Stepwise editing of an antibody Fv against a chorismate mutase

The starting design was an antibody Fv seated over a loop and adjoining helices of a chorismate mutase from Streptosporangiales. All structures and binding effects described here were computed, and none was measured.

Target sequence: MSNHSASASPAPRDASTNEEIRRLRGRIDQMDDELAELLERRALVAARVQRLKPVGYFAGRDMRRERELVERMAERAPRLGPERLAAIMGEVISAGLAAAEEEAAHTA

Starting design: VH: EVQLVESGGGLVQPGGSLRLSCAASGFTLDKFAIHWVRQAPGKGLEWVASILLIDGDTSYADSVKGRFTISADTSKNTAYLQMNSLRAEDTAVYYCARSGPKGSKDPEEKGHYWGQGTLVTVSS VL: DIQMTQSPSSLSASVGDRVTITCRASQSISSYLAWYQQKPGKAPKLLIYSASTLQSGVPSRFSGSRSGTDFTLTISSLQPEDFATYYCQQHYIRPATFGQGTKVEIK

Predicted complex (target, then binder):
């Protein structure tokens, strides 16, 4: 949420802090919108992969490959680091798999 | 009609080798997965190895890693399990099974088919 | 590795009985759970995949359900051809693992 105010007379420090907080929250909201769109696109691609894979009686998540993925991501996101990224990506992968499985069950 | 026929089982001494074959008919391997599942006499099922023919991805149970190799020859429409350094605990009936893509419009491609099994006995 | 624990190991039942077999995963496997039936000397037969979806050609008396990490196979009215051993199997994380089996016998 950004605040563009023509009545920008200097407020006490608390009011100026509140304006900065609102502005920063607005930036986060925009990033969250972009994240949601990326998660949706990722889930659609994951569902396409699941449709091409054999009905998965003996194939599953490869935890070595997921560790390698997380290590690569940690190079791009050092603030989060590999441990937090592993937790985040575990949930992203599991949610995408669950969504794909629900789609398969409804079309069966 | 889709069929899978295993062959190559038999009696072998510990430390020996065998190669099992899974001959496919009624379909071509190229978009399917082939799996080997074994069952020791009087025991439950144990997954052994898989190959996804789309990309050649293979996977193995820890109990057989480094000793067994799954492969396929699409020109012969046959999958193989090369078994080296055999142990008594490898004694089992070995089944091959096919699974196919969830997104196929052909119900037969989504079918889950098994062969009859081939017995491997590892004994002195 | 994900351990799959079936109960009971065996049961005796009569034709017409409602039979319930349970399978517990040692960790979450979502709905990536299959049920197989096996008769002596025969290859296993897939009954249910994705925890609750019947494979084509499987009678509607078979059903599957999930509650968290607990999975249930139910046969609503047992028939003579249903006396067999039943296995659950997860395919969520490699390696794929089976439960130890449940033998359903004639009472």
């Amino acid at each position: 949420m950004s605040n563009h105010s023509a009545s920008a007379s200097p407020a006490p420090r608390d009011a100026s802090t509140n304006e900065e907080i609102r502005r920063l929250r607005g930036r986060i909201d925009q990033m969250d919108d972009e994240l949601a769109e990326l998660l949706e696109r990722r889930a659609l691609v994951a569902a396409r992969v699941q449709r091409l894979k054999p009905v998965g009686y003996f194939a599953g998540r490869d935890m070595r490959r997921e560790r390698e993925l997380v290590e690569r991501m940690a190079e791009r996101a050092p603030r989060l680091g590999p441990e937090r990224l592993a937790a985040i990506m575990g949930e992203v992968i599991s949610a995408g798999l669950a969504a794909a499985e629900e789609e398969a069950a409804h079309t069966a | 009609e889709v069929q899978l026929v295993e062959s190559g089982g038999g009696l072998v001494q510990p430390g020996g080798s065998l190669r099992l074959s899974c001959a496919a008919s009624g379909f071509t391997l190229d978009k399917f997965a082939i799996h080997w599942v074994r069952q020791a006499p009087g025991k439950g099922l144990e997954w052994v190895a898989s190959i996804l023919l789309i990309d050649g991805d293979t996977s193995y149970a820890d109990s057989v890693k480094g000793r067994f190799t799954i492969s396929a020859d699409t020109s012969k429409n046959t999958a193989y399990l090369q078994m080296n350094s055999l142990r008594a605990e490898d004694t089992a009936v070995y089944y091959c099974a096919r699974s196919g893509p969830k997104g196929s419009k052909d119900p037969e491609e989504k079918g889950h088919y098994w062969g009859q099994g081939t017995l491997v006995t590892v004994s002195s | 590795d994900i351990q799959m624990t079936q109960s009971p190991s065996s049961l005796s039942a009569s034709v017409g009985d409602r039979v319930t077999i349970t399978c517990r995963a040692s960790q979450s496997i979502s709905s990536y759970l299959a049920w197989y039936q096996q008769k002596p000397g025969k290859a296993p037969k897939l009954l249910i995949y994705s925890a609750s979806t019947l494979q084509s050609g499987v009678p509607s008396r078979f059903s599957g359900s999930r509650s968290g990490t607990d999975f249930t196979l139910t046969i609503s009215s047992l028939q003579p051809e249903d006396f067999a051993t039943y296995y659950c199997q997860q395919h969520y994380i490699r390696p794929a693992t089976f439960g130890q089996g449940t033998k359903v016998e004639i009472k």

Numbering is sequential along each chain and follows no antibody scheme. Binder residues and edits are marked VH or VL; unmarked residues belong to the target.

The target loop from Lys53 to Asp62 lay across both chains. Phe58 rested against VH His35, VH Trp47, VL Gln89 and VL Ala96, and Tyr57 against VH His112, VL Gln89 and VL His91. CDR-H3 hydrogen-bonded to the backbone around the start of the loop, while CDR-L3 held Gly60 to Met63. VL Tyr32, VL Ser50 and VH Lys102 met the helical residue Glu101. Each step was compared with the parent sequence, meaning the best design up to that point.

Step 1. VH H112L made the modelled interaction stronger. This CDR-H3 position touched Tyr57 both before and after, and leucine may have offered the ring a more suitable nonpolar surface. Nearby backbone hydrogen bonds also rearranged, with VH Ser99 gaining one to Pro54 and VH Gly100 losing one to Val55. The edit was carried forward.

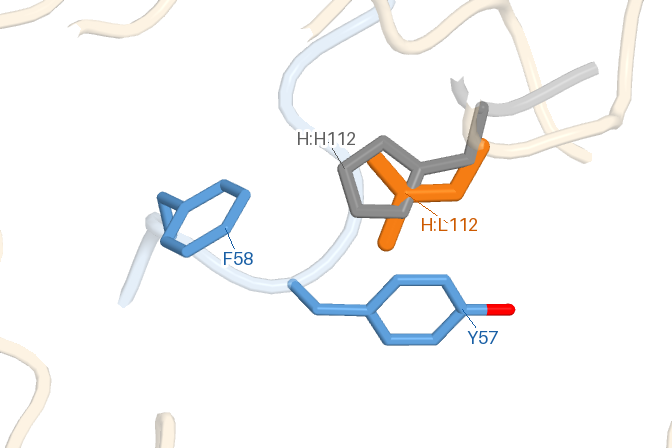
VH H112L beside Tyr57 and Phe58, with the old side chain in gray, the new one in orange and target residues in blue. Here and below, any dashes link polar atoms that lie close in one sampled model; some don't hold up in repeat predictions, and the text doesn't count them.

Step 2. With VL S50T + Q89Y, predicted binding was greatly reduced. VL Ser50 in CDR-L2 had hydrogen-bonded to Glu101, and VL Gln89 in CDR-L3 to the Tyr57 backbone. Both bonds vanished and the pose shifted, with VH His35 exchanging Phe58 for Tyr57. The bulky tyrosine may have displaced the loop, although neither edit was tested alone.

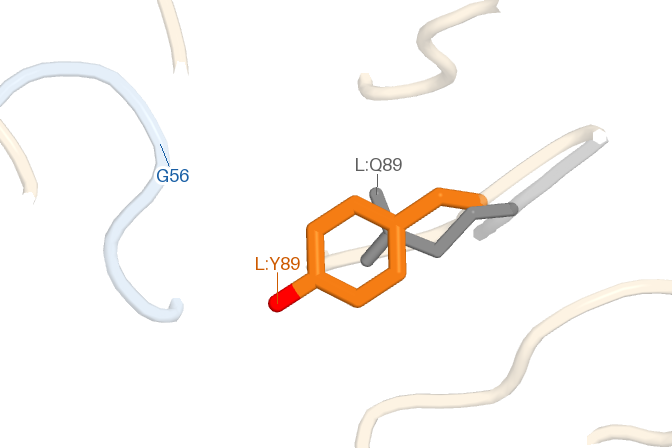
VL Q89Y near Gly56, with the old binder laid onto the new pose.

Step 3. VL S30D + Y92V weakened the modelled interaction. In CDR-L3, valine kept the backbone hydrogen bond to Arg61 but lost the tyrosine's packing and additional hydrogen bond there, a plausible cause. Position 30 in CDR-L1 remained peripheral, brushing Ser94 instead of Ala98.

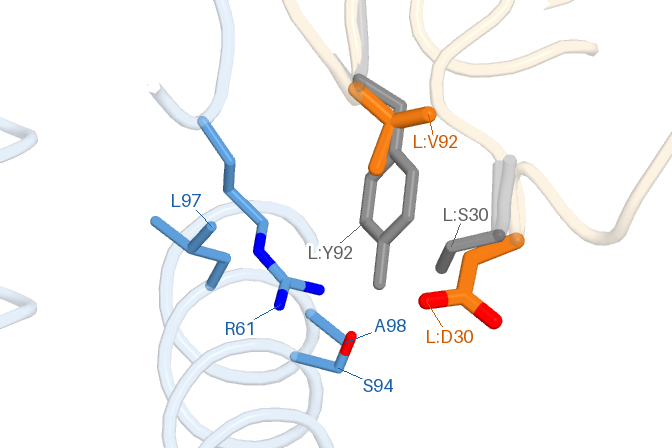
VL Y92V and VL S30D with Arg61, Ser94, Leu97 and Ala98.

Step 4. Predicted binding was reduced by VH P101E + L112Y. Proline had lain against Leu52 and Pro54, whereas glutamate found no stable partner. The tyrosine gave up the leucine's contact with Tyr57 and only grazed Val55. Either loss of nonpolar packing in CDR-H3 could have been responsible.

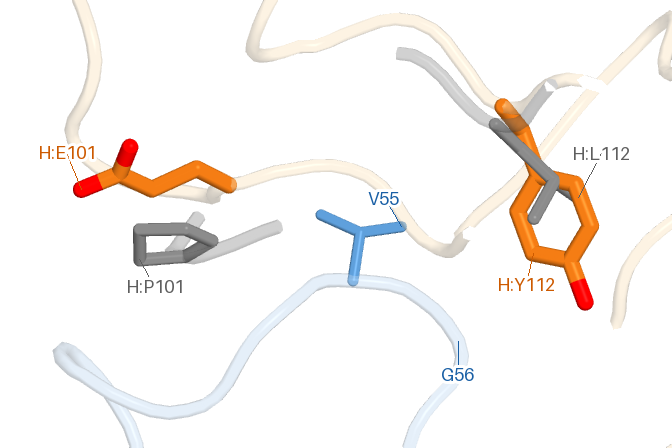
VH P101E and VH L112Y near Val55 and Gly56, with the old binder laid onto the new pose.

Step 5. The modelled interaction got weaker with VL T53L + A96L, although both leucines added contacts. VL Leu53 in CDR-L2 reached Ala105, and VL Leu96 in CDR-L3 touched Ala59 as well as Phe58. However, VH Leu112 moved from Tyr57 to Phe58, suggesting that the added bulk had nudged the loop.

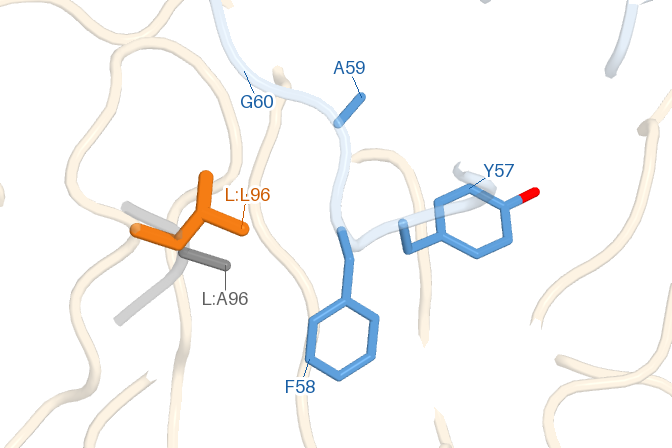
VL A96L with Tyr57, Phe58, Ala59 and Gly60.

Step 6. VH L52E left predicted binding essentially unchanged. This CDR-H2 residue traded packing on Pro54 and Val55 for a salt bridge with Lys53. Gains and losses may have cancelled, since exposed salt bridges often contribute little. The parent sequence was retained.

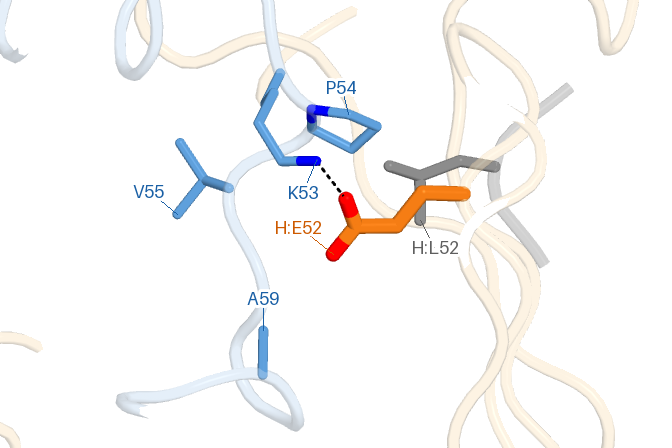
VH L52E with Lys53, Pro54, Val55 and Ala59.

Step 7. VL S30L + Y49W + H91S improved predicted binding. VL Leu30 settled against Leu97 and Ala98, where serine had hardly reached the target. The framework tryptophan kept the tyrosine's contact with Tyr57 and extended to Ala104 and Ala108. In CDR-L3, VL Ser91 only skimmed Tyr57, on which histidine had rested. Broader nonpolar coverage may explain the gain, but the individual contributions were not separated. All three edits entered the parent sequence.

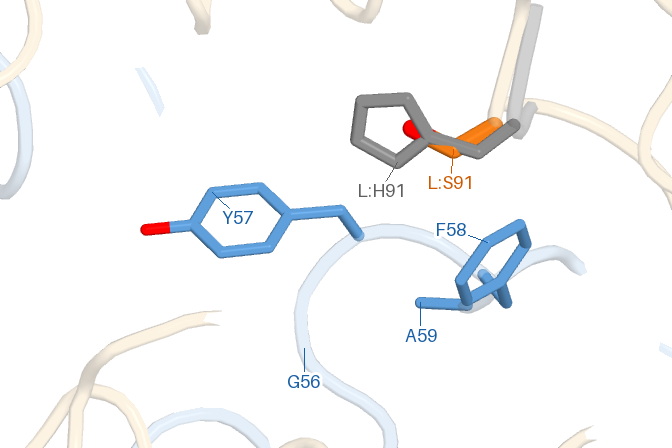
VL H91S with Gly56, Tyr57, Phe58 and Ala59.

Step 8. VH L52K reduced predicted binding. Lysine touched Pro54 and Val55 as leucine had, but VH Ser99 lost its hydrogen bond to the Val55 backbone. A positive charge near Lys53 may have been unfavorable, consistent with the tolerance of glutamate in step 6.

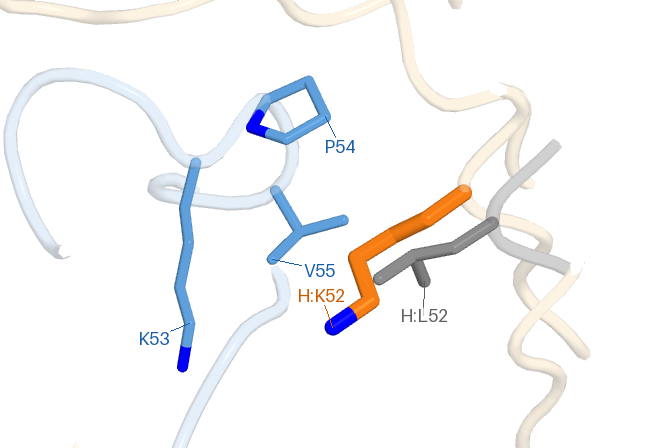
VH L52K with Lys53, Pro54 and Val55.

Step 9. On its own, VL Y92L made the modelled interaction weaker. Leucine preserved the backbone bond and packing with Arg61, but lost the other hydrogen bonds to Arg61 and Ser94 and the contact with Leu97. Tyrosine's reach and hydroxyl group apparently let it span loop and helix.

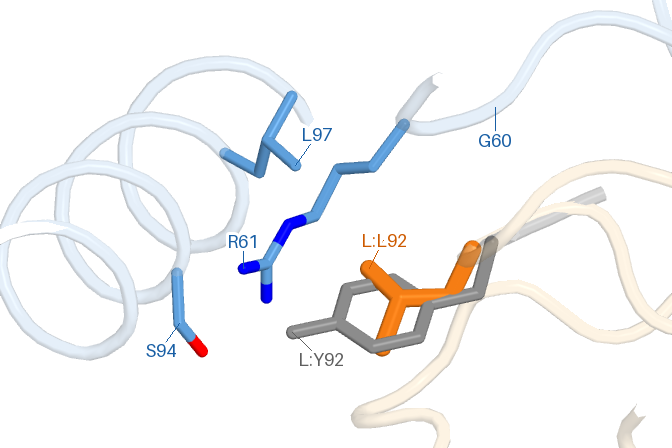
VL Y92L with Gly60, Arg61, Ser94 and Leu97.

Step 10. VH P101E + VL Q89V also reduced predicted binding. Glutamate again lost the proline's contacts with Leu52 and Pro54. Valine still touched Phe58, but its side chain could not replace the glutamine's hydrogen bond to the Tyr57 backbone. The pose shifted, as it had in step 2, suggesting that the glutamine helped position the loop.

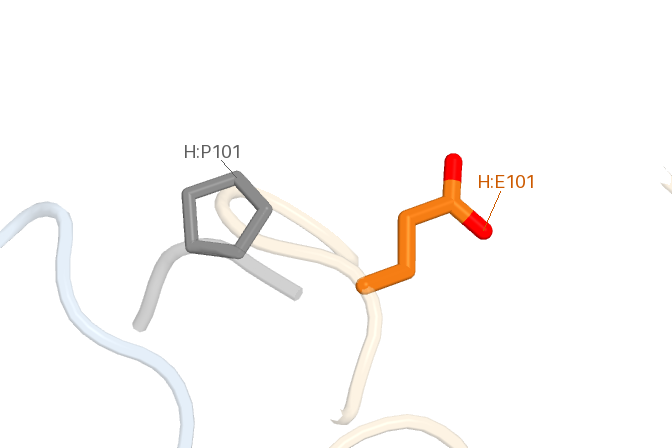
VH P101E, with the old binder laid onto the new pose and no target residue close enough to be drawn.

Step 11. Predicted binding stayed about the same with VH L52T + VL T53K. The smaller threonine kept Pro54 but released Val55, while VL Lys53 gained packing and a hydrogen bond to the backbone of Ala105. These changes may have offset each other, and neither edit was kept.

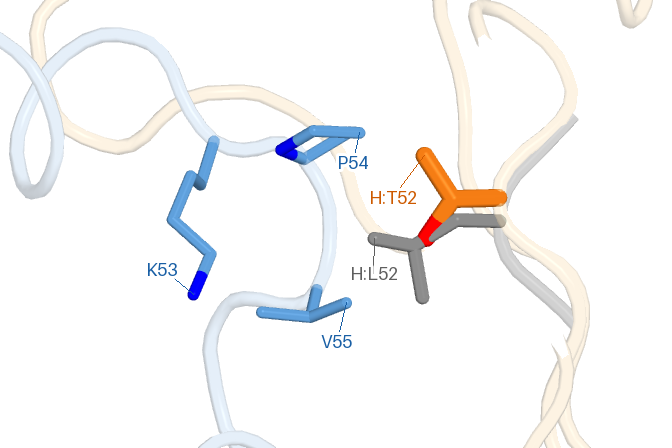
VH L52T with Lys53, Pro54 and Val55.

Step 12. VL A96F made the modelled interaction much weaker. The new ring touched Phe58, as alanine had, but Phe58 lost contact with the framework residues VH Val37 and VH Trp114. Phenylalanine probably took up space that the target's ring needed between the chains, in line with the leucine variant in step 5.

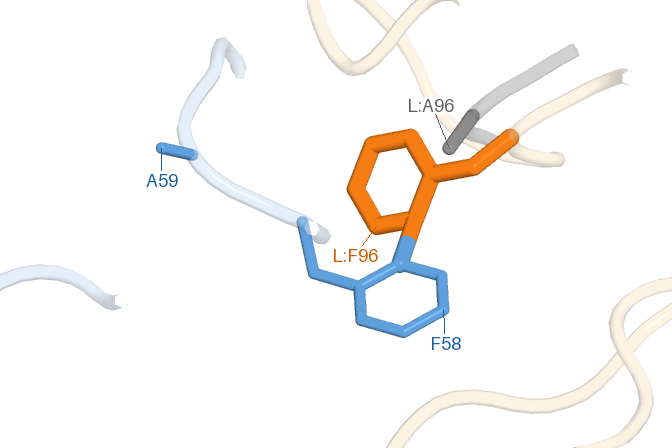
VL A96F with Phe58 and Ala59.

Step 13. Under VL Y92N + R94K, predicted binding was reduced. Asparagine retained only the backbone bond to Arg61. Lysine, despite its matching charge, lost the arginine's salt bridge with Asp62 and its hydrogen bond to the Gly60 backbone. Losing the tyrosine could have been enough, given step 9.

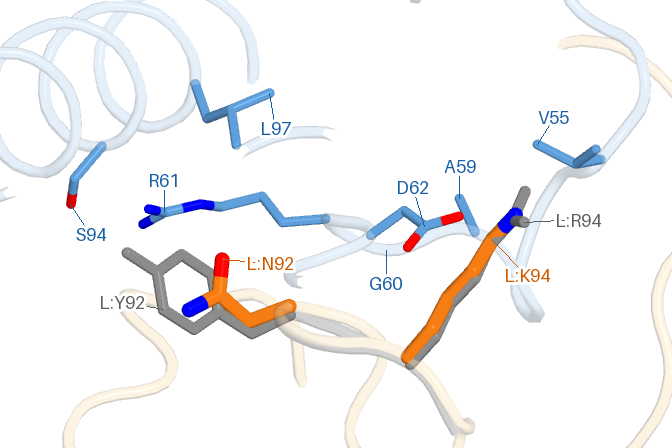
VL R94K and VL Y92N with Val55, Ala59, Gly60, Arg61, Asp62, Ser94 and Leu97.

Step 14. VH S99F + VL R94K weakened the modelled interaction. In CDR-H3, phenylalanine lay along Gly56, Tyr57 and Phe58 but gave up the serine's hydrogen bonds to the Pro54 and Val55 backbone. Lysine again missed the Asp62 salt bridge and the Gly60 bond. The added packing apparently did not compensate for these polar losses.

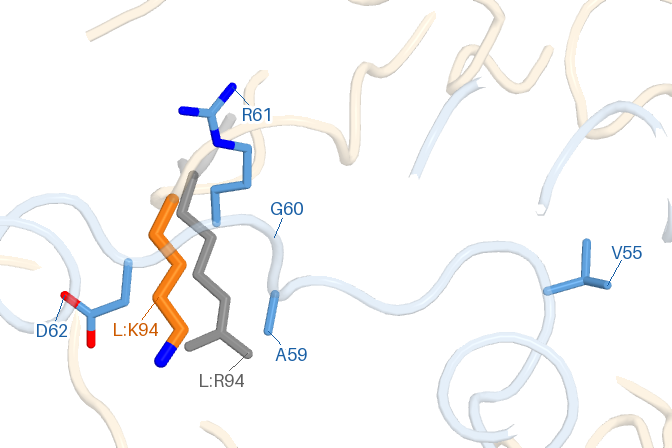
VL R94K with Val55, Ala59, Gly60, Arg61 and Asp62.

Step 15. The modelled interaction was weaker with VL Y32H + T53L + I93W. In CDR-L1, histidine lost the tyrosine's hydrogen bond to the Leu97 backbone and made only glancing contact with Leu97 and Glu101. VL Leu53 had no lasting partner, and tryptophan in CDR-L3 touched Arg61 and Met63 just as isoleucine had. The looser contact with the helix was one possible cause.

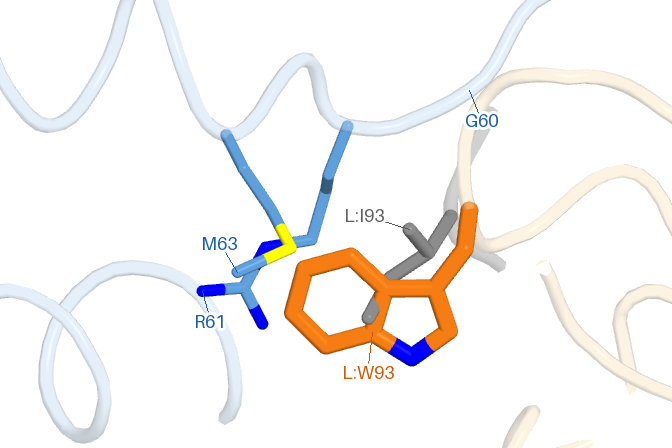
VL I93W with Gly60, Arg61 and Met63.

Step 16. VL I93V had little effect on predicted binding. Valine kept the contact with Met63 and lost that with Arg61, which therefore seemed to matter little at this position. The parent sequence was unchanged.

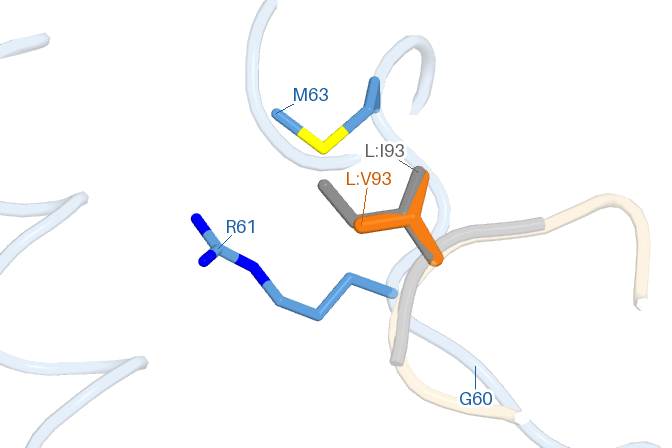
VL I93V with Gly60, Arg61 and Met63.

Step 17. With VH S99D + VL Y32L, the modelled interaction got stronger. Where serine had bonded to Pro54 and Val55, aspartate lay along Val55 to Phe58 and hydrogen-bonded to the backbone of Gly56, Tyr57 and Phe58. A carboxylate is well suited to accepting bonds from consecutive backbone NH groups. VL Leu32 kept contact with Glu101 but let go of Leu97. The aspartate was the likelier source of the gain, though it was not tested alone. Both edits were carried forward.

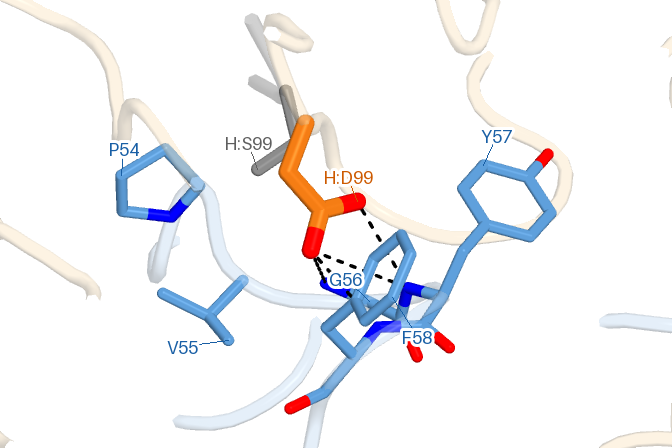
VH S99D with Pro54, Val55, Gly56, Tyr57 and Phe58.

Step 18. VH D99I + G111F + VL Q55P sharply reduced predicted binding. Isoleucine touched Pro54 and Val55 but could not replace the aspartate's hydrogen bonds. VH Phe111 and VL Pro55 made no lasting contact, where their predecessors had brushed Tyr57. The pose shifted and VH Val37 lost Phe58, consistent with the loss of an anchor at VH position 99, although the other edits may have contributed.

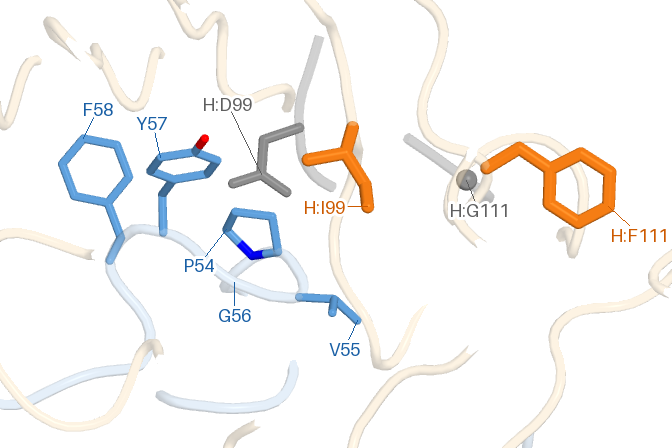
VH D99I and VH G111F with Pro54, Val55, Gly56, Tyr57 and Phe58.

The best design overall came from step 17 and carried VH S99D + H112L and VL S30L + Y32L + Y49W + H91S. Its predicted binding was greatly improved over the start, and its interface was modelled with confidence.

Final design: VH: EVQLVESGGGLVQPGGSLRLSCAASGFTLDKFAIHWVRQAPGKGLEWVASILLIDGDTSYADSVKGRFTISADTSKNTAYLQMNSLRAEDTAVYYCARDGPKGSKDPEEKGLYWGQGTLVTVSS VL: DIQMTQSPSSLSASVGDRVTITCRASQSILSLLAWYQQKPGKAPKLLIWSASTLQSGVPSRFSGSRSGTDFTLTISSLQPEDFATYYCQQSYIRPATFGQGTKVEIK

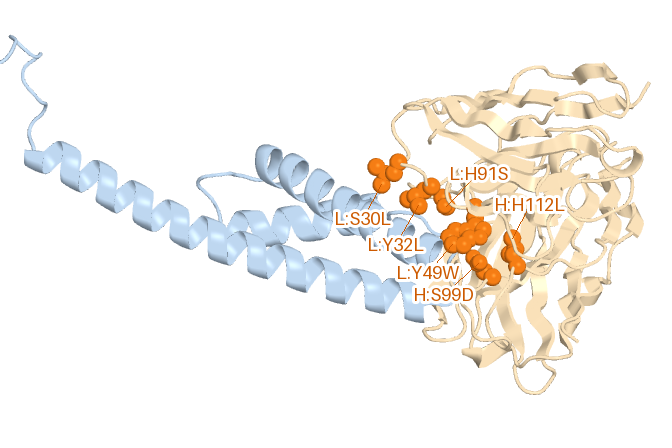
The whole final complex, with the target in pale blue, the binder in pale orange and side chains that differ from the start as orange spheres.

The predictions favored a binder that enclosed Tyr57 and Phe58 and hydrogen-bonded to the loop backbone around them. That meant leucine at VH 112, a small residue at VL 96, and polar partners for the backbone at VH 99 (aspartate) and VL 89 (glutamine). Further along the loop, they favored VL Tyr92 against Arg61 and Leu97, and VL Arg94 against Gly60 and Asp62. Nonpolar side chains at VL 30 and VL 49 covered the alanine-rich stretch from Ala98 to Ala108, while VL Ser50 and VH Lys102 paired with Glu101. Of these preferences, only those at VH 112, VL 92 and VL 96 rested on single edits.

Some variation was tolerated at VH 52 and VL 93. The predictions disfavored bulk at VL 96, lysine at VH 52 and the replacement of VL Tyr92. In combined edits, they also disfavored glutamate in place of VH Pro101, lysine at VL 94, and the removal of side chains that hydrogen-bonded to the loop backbone in exchange for packing alone.